The target is an antibiotic biosynthesis monooxygenase from an Actinomycetota bacterium, or possibly one domain of it. A nanobody is modelled against a largely helical site where charged and nonpolar side chains lie together. Every structure and binding outcome described here comes from computation, not from experiment.

Target sequence: MIVEHALFTIRAGSEADFEAAFEQARLVIATSQGFGSLNLSRCIETPEQYLLLVEWDTLEDHTVGFRESELFVEWRRILSPYFDSLPEVTHFTPLTRS

Starting nanobody: QVQLQESGGGSVQAGGSLTLSCAASGYIHRSLFFGWFRQAPGKENEGVAAILLKRGMFTYADSVKGRFTISRDNAKDTVYLRMNSLKPEDTAIYYCASFLRESTEFDPFDYWGQGTQVTVSS

In silico complex, binder last:
């Protein structure tokens, strides 16, 4: 199990519309093979920034399975209008869990 | 750099058809997918149609399903949007966009054209 860390920067004034669009986008990613869970959080200090954390069974479930699928095209069709810049994505191996 | 040039916009009566073209140049093989987006007066930008270049998979907004068709010509590095049964609600500036494979350190960017106006009169 790995964690995808995605940082979104949203165009100023589009935050509420982005959050509404995300409710549809989350249904898309949730059907991807190896998807575990997700959590979307809004940055307190920089309210146009959002942190997405996604649990995947394997790295390739995200980087190949999801990223090279029709689901990713639909994900980006829904969300790309709101991005001020390209999402910054990294991946983590969890070391501790509460 | 990827450069995108839209063409094919114009004015048409409701029920008519237009085909938009998006000519791409530069580093086109680095693109993961292309999308058509539109912005009507006073509205948010909306993703209308997209195509995954590697596998030829397509998606559409519900508002255009069955009326619009996205396609590509790999030999010409050109993506098309065939728009049939046009409605006044389809009036907007239409943009094509190219999206690179996402990478954490290698700076893939969205590339956008300048837009082409489509006007559908009743």
């Amino acid at each position: 199990m790995i964690v995808e860390h995605a940082l979104f920067t949203i165009r100023a004034g589009s935050e509420a519309d982005f959050e509404a669009a995300f409710e549809q986008a989350r249904l898309v990613i949730a059907t991807s093979q190896g998807f575990g869970s997700l959590n979307l959080s809004r940055c307190i200090e920089t309210p146009e920034q959002y942190l997405l954390l996604v649990e995947w069974d394997t790295l390739e479930d995200h980087t190949v399975g999801f990223r090279e699928s029709e689901l990713f095209v639909e994900w980006r069709r829904i969300l790309s209008p709101y991005f001020d810049s390209l999402p910054e994505v990294t991946h983590f191996t969890p070391l501790t869990r509460s | 750099q990827v450069q995108l040039q839209e063409s094919g916009g114009g004015s048409v009566q409701a029920g008519g058809s237009l085909t938009l073209s998006c000519a791409a140049s530069g580093y086109i093989h680095r693109s993961l997918f292309f999308g058509w987006f539109r912005q009507a007066p006073g509205k948010e930008n909306e993703g209308v149609a997209a195509i995954l270049l590697k596998r030829g998979m397509f998606t559409y907004a519900d508002s255009v399903k069955g009326r619009f068709t996205i396609s590509r010509d790999n030999a010409k590095d050109t993506v098309y949007l065939r728009m049939n049964s046009l409605k006044p609600e389809d009036t907007a500036i239409y943009y094509c966009a190219s999206f690179l494979r996402e990478s954490t350190e290698f700076d893939p960017f969205d590339y956008w054209g300048q837009g082409t106006q489509v006007t559908v009169s009743s």

Residues are numbered sequentially along each chain, not by an antibody scheme. Initially, the binder's CDR1 loop places L32 against target F72, and F33 against target V73 and R76. In CDR2, L52, M57 and T59 cover target E70, V73 and E74, while F99 of CDR3 meets target S80. The framework also participates, notably around target R77 and P81.

## Step 1: Positions 52, 54 and 59

Three CDR2 replacements, L to G at position 52, K to T at position 54 and T to V at position 59, rank worse than the starting design, which is retained. Binder L52 and T59 originally flank target V73, whereas K54 has no stable partner. Glycine removes a nonpolar side chain, and valine lacks the hydroxyl for T59's hydrogen bond to target E74. Either loss could matter, but the variant cannot be placed reliably on the target.

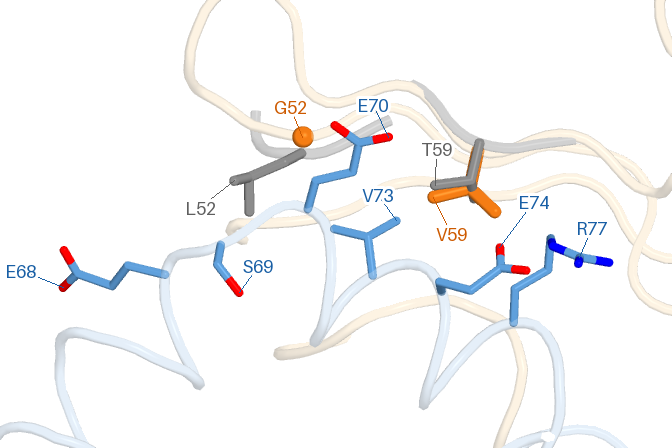
T to V at position 59 and L to G at position 52, overlaid on the earlier pose near target V73 and E74, with old side chains gray, new ones orange and target residues blue. Dashes in these pictures mark polar contacts in a single prediction; the discussion ignores those that don't recur across predictions.

## Step 2: Positions 99, 100 and 110

With F to E at position 99, L to A at position 100 and D to L at position 110, all in CDR3, predicted affinity increases greatly. Where binder F99 rested on target S80, E99 forms a salt bridge with target R76 and lies against L86. Binder L110 also reaches that leucine, whereas D110 had no consistent contact. Position 100 has no steady partner before or after. Elsewhere, binder L52 gains target E68, and binder L32 loses target F72.

Pairing opposite charges and bringing two leucines together plausibly explain the gain, although the individual effects cannot be separated. All three replacements are carried forward.

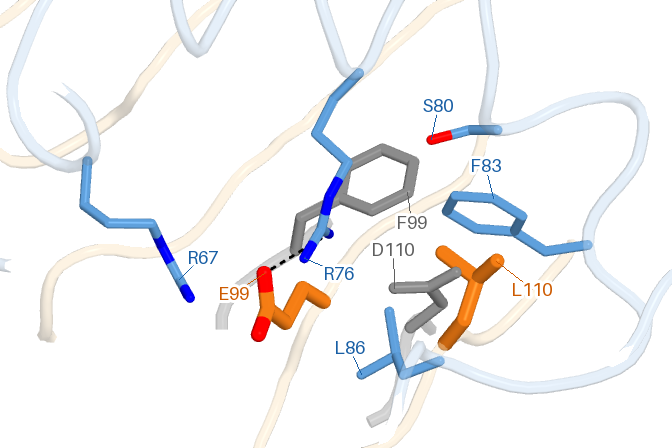
F to E at position 99 and D to L at position 110, with target R76, S80 and L86.

## Step 3: Positions 33, 52 and 110

Combining F to G at position 33, L to P at position 52 and L to Y at position 110 ranks far worse than the best design so far and is discarded. No dependable complex emerges. The replacements alter packing in all three loops: binder F33 on target R76, L52 on target E68 and V73, and L110 on target L86. Glycine may leave a cavity, proline may distort CDR2, and tyrosine may be too bulky.

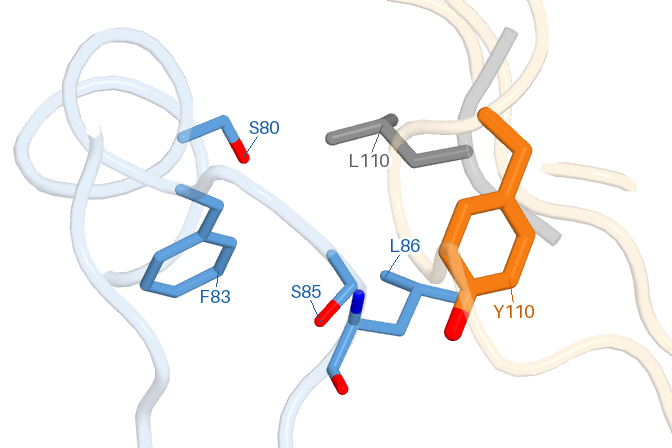
L to Y at position 110, superimposed on the earlier pose beside target S85 and L86.

## Step 4: Positions 33 and 50

F to L at position 33 with A to R at position 50 is predicted to diminish binding sharply, and neither is kept. In the best design so far, binder F33 lies against target R76, and A50 of CDR2 against target R77. The variant's placement is uncertain, but a long, positive side chain at position 50 could both crowd and repel these arginines.

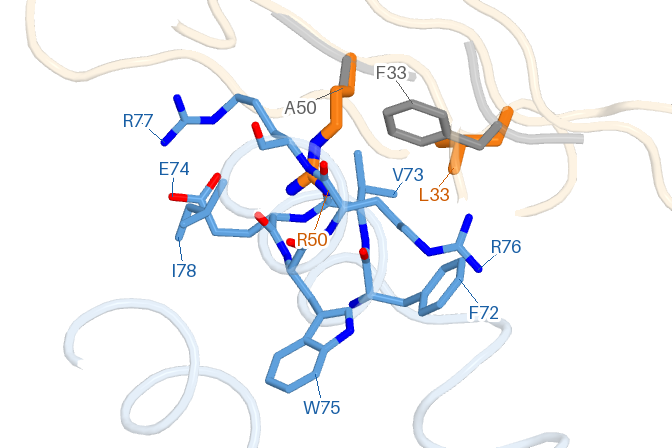
F to L at position 33 and A to R at position 50, overlaid on the earlier pose near target R76 and R77.

## Step 5: Positions 52 and 55

Predicted affinity decreases steeply with L to K at position 52 and R to K at position 55, so CDR2 stays as it is. Before the change, binder L52 touches target E68 and V73, and binder R55 forms a salt bridge with that glutamate. The new contacts are unresolved, although a charge at position 52 would plausibly suit the nonpolar valine poorly.

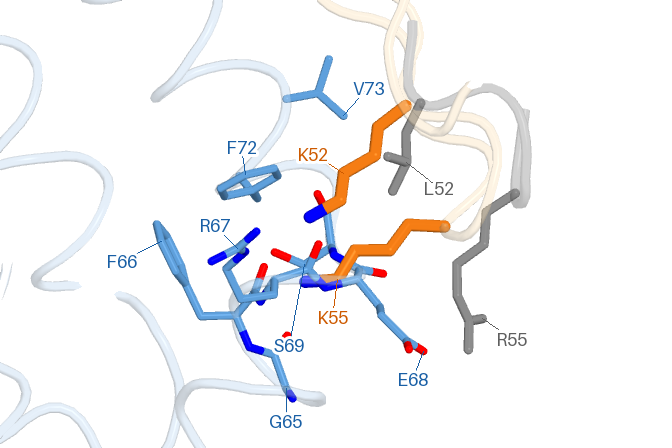
L to K at position 52 and R to K at position 55, set on the earlier pose near target E68 and V73.

## Step 6: Positions 99 and 108

E to D at position 99 together with P to V at position 108 is predicted to be highly damaging and is dropped. Aspartate keeps the charge of binder E99 but is one carbon shorter, so it may fall short of target R76. Binder P108 only grazes target L86, yet its ring may help shape CDR3. Without a reliable model of the complex, both explanations remain inferences.

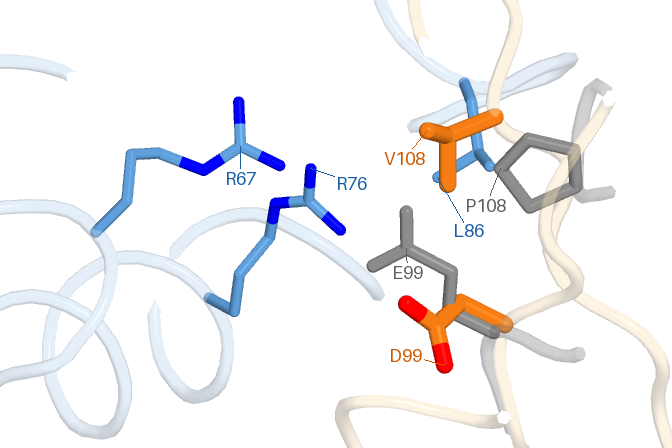
E to D at position 99 and P to V at position 108, overlaid on the earlier pose with target R76 and L86.

## Step 7: Positions 31, 99 and 108

A variant carrying S to P at position 31, E to Y at position 99 and P to T at position 108 ranks far worse and is set aside. Its binding geometry is undetermined. Tyrosine cannot reproduce the charge pairing of binder E99 with target R76. Binder S31 and P108 have little contact to lose, but adding or removing proline could reshape their loops.

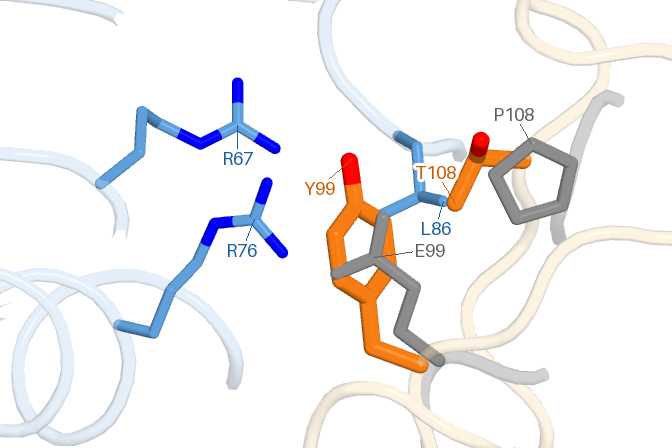
E to Y at position 99 and P to T at position 108, superimposed on the earlier pose with target R76 and L86.

## Step 8: Positions 55 and 110

R to L at position 55 and L to I at position 110 are together predicted to diminish binding greatly, and are not retained. Leucine cannot form the salt bridge that binder R55 makes with target E68. Isoleucine branches closer to the backbone than binder L110 and may fit target L86 less well. No trustworthy structure is available to distinguish these possibilities.

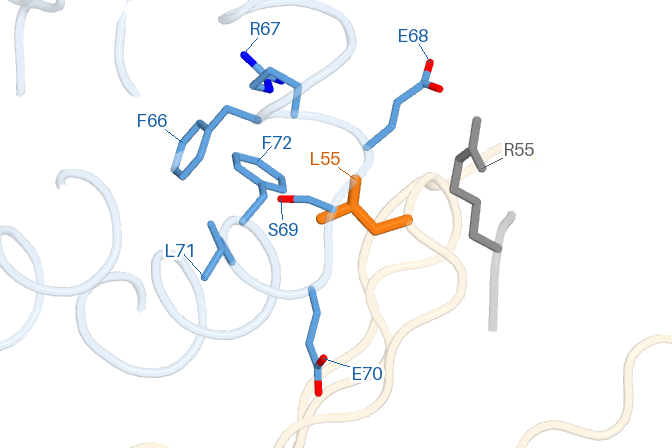
R to L at position 55, placed on the earlier pose beside target E68.

## Step 9: Positions 59 and 110

After T to G at position 59 and L to M at position 110, the design ranks worse, leaving the best design so far unchanged. The nanobody adopts a different pose. Binder T59 had covered target E70, V73 and E74, hydrogen bonding to the last, whereas G59 merely brushes target L27, A30 and T31. Position 110 moves from target L86 to Q24. The original side chains may therefore help hold the binder at its site.

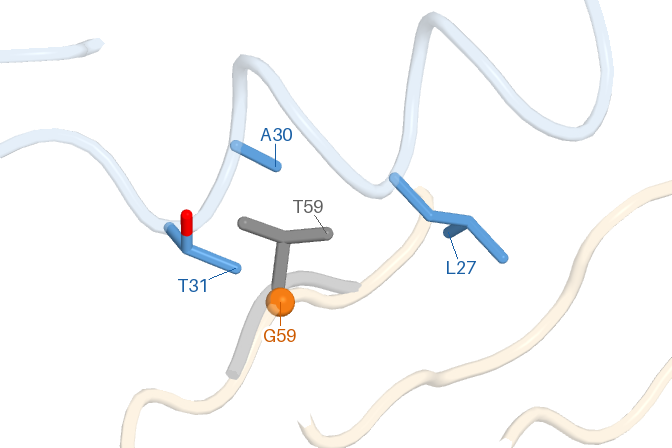
T to G at position 59, with the old binder overlaid on the new pose near target L27, A30 and T31.

## Step 10: Positions 58 and 104

F to L at position 58 with T to R at position 104 is predicted to boost binding, and both are carried forward. In CDR2, L58 makes the same marginal contact with target E70 and V73 as the phenylalanine did. In CDR3, neither residue at position 104 engages the target consistently. The contacts do not explain this gain.

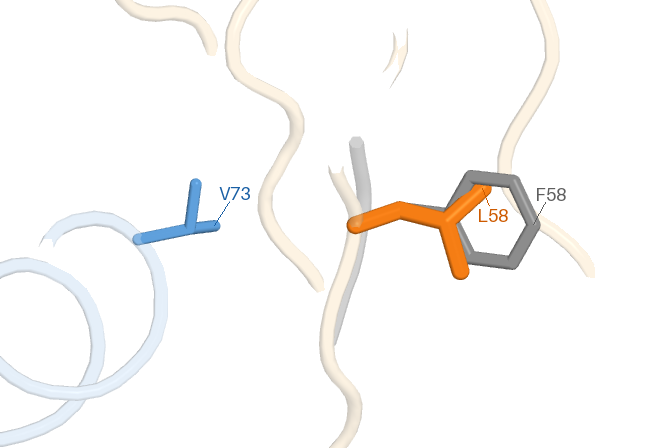
F to L at position 58, with target V73.

## Step 11: Positions 55 and 109

R to S at position 55 and F to E at position 109 are jointly predicted to be advantageous, and both enter the best design so far. Binder S55 gives up the salt bridge to target E68 and finds no stable partner. Binder E109 lightly touches target S85 and L86, where F109 skimmed only L86, and binder L52 gains contact with target F72. That added packing may contribute. The salt bridge appears dispensable here, which cautions against blaming step 8 on its loss alone.

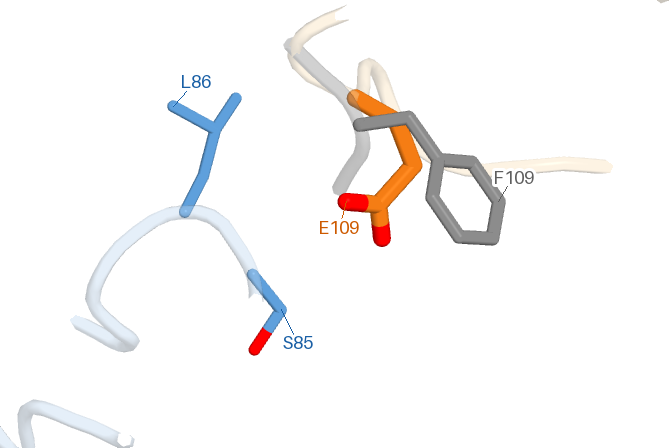
F to E at position 109, with target S85 and L86.

## Step 12: Positions 32 and 33

In CDR1, L to F at position 32 and F to L at position 33 rank far worse, and the exchange is rejected. Beforehand, binder L32 has no lasting contact, while F33 rests on target R76. The variant has no well-defined placement, but the result suggests that a neighbouring aromatic ring cannot substitute for the one at position 33.

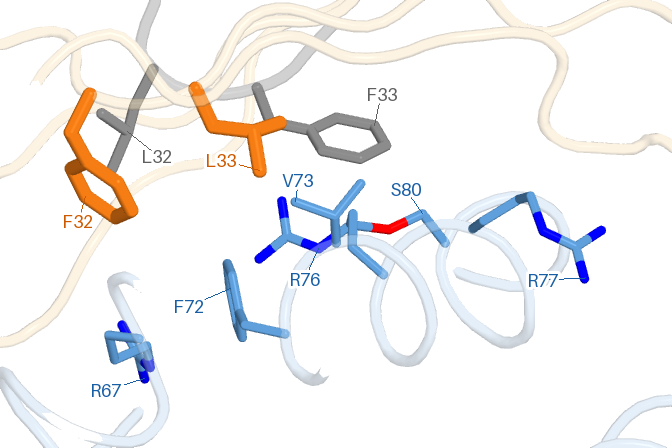
L to F at position 32 and F to L at position 33, with target F72, V73 and R76.

## Step 13: Positions 33 and 107

Predicted affinity decreases greatly when F to L at position 33 accompanies D to R at position 107, so neither is adopted. Binder L33 still touches target R76. In CDR3, R107 forms a salt bridge with target E88, where D107 had no steady partner, but binder L52 loses target F72. Leucine may be a poor substitute despite keeping contact, since only an aromatic ring offers arginine a cation–π interaction.

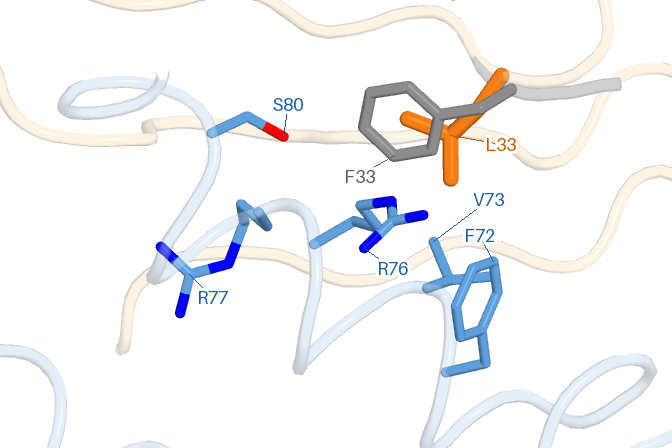
F to L at position 33, with target F72, R76 and R77.

## Step 14: Positions 33 and 57

F to L at position 33 with M to S at position 57 is predicted to be severely damaging and is discarded. Besides removing the ring beside target R76, it shortens the CDR2 side chain that lies against target E70. Reduced packing at both places is a plausible cause, although the new contacts cannot be assigned.

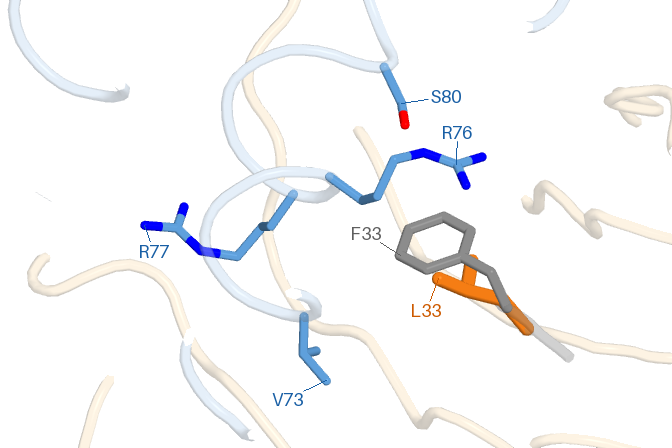
F to L at position 33, overlaid on the earlier pose near target V73 and R76.

## Step 15: Positions 99 and 108

With E to G at position 99 and P to A at position 108, the design ranks far worse and is not kept. Its position on the target is unclear. Glycine removes the side chain that engages target R76 and L86, and both replacements could loosen CDR3. Every replacement of binder E99 has coincided with one of P108, so their contributions cannot be separated.

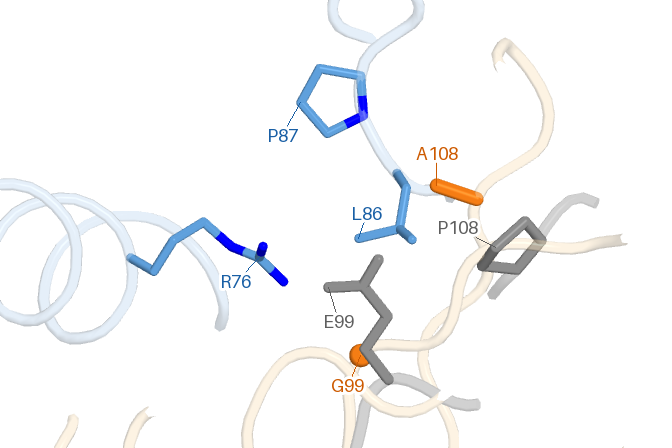
E to G at position 99 and P to A at position 108, set on the earlier pose with target R76 and L86.

## Step 16: Positions 33 and 110

F to V at position 33 plus L to E at position 110 is predicted to diminish binding greatly, and both are dropped. No credible arrangement is found for the complex. Valine probably covers target R76 less well than phenylalanine, while glutamate would put a charge against the nonpolar target L86.

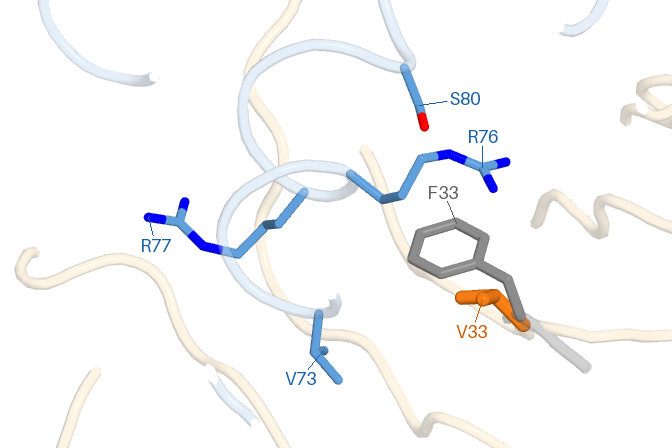
F to V at position 33, superimposed on the earlier pose near target V73 and R76.

## The final design and what the target favors

The best design overall combines steps 2, 10 and 11 and ranks far better than the start, with a confidently predicted interface.

Final nanobody: QVQLQESGGGSVQAGGSLTLSCAASGYIHRSLFFGWFRQAPGKENEGVAAILLKSGMLTYADSVKGRFTISRDNAKDTVYLRMNSLKPEDTAIYYCASEARESREFDPELYWGQGTQVTVSS

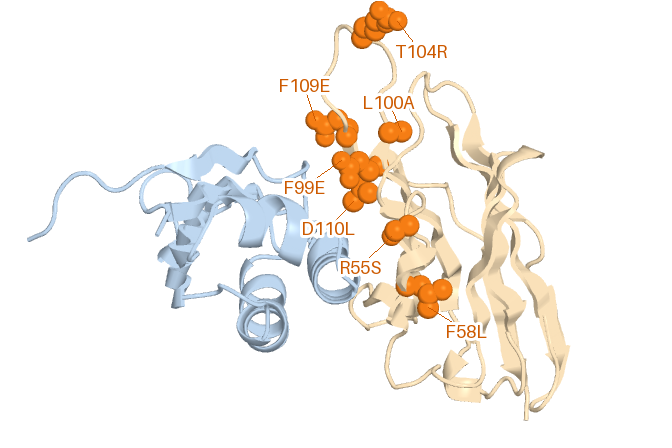
The whole final complex, with the target pale blue, the binder pale orange and side chains that differ from the start as orange spheres.

The predictions favor a binder that meets target R76 with both an aromatic F33 and an acidic E99, and target L86 with a nonpolar L110. In CDR2, they favor a small A50 against target R77, a hydrophobic L52 over target F72 and V73, a long M57 beside target E70, and T59 hydrogen bonding to target E74. Framework residues F37, N45 and W112 surround target P81, although alternatives there are untested. Binder positions 55, 58, 104 and 109 have room for change.

Designs rank worse when they lose the ring at position 33, replace E99 and P108 together, add positive charge at positions 50 or 52, or give up T59 or L110. Because the replacements always come in groups, these preferences are inferred from combinations, with the most repeated support for keeping F33.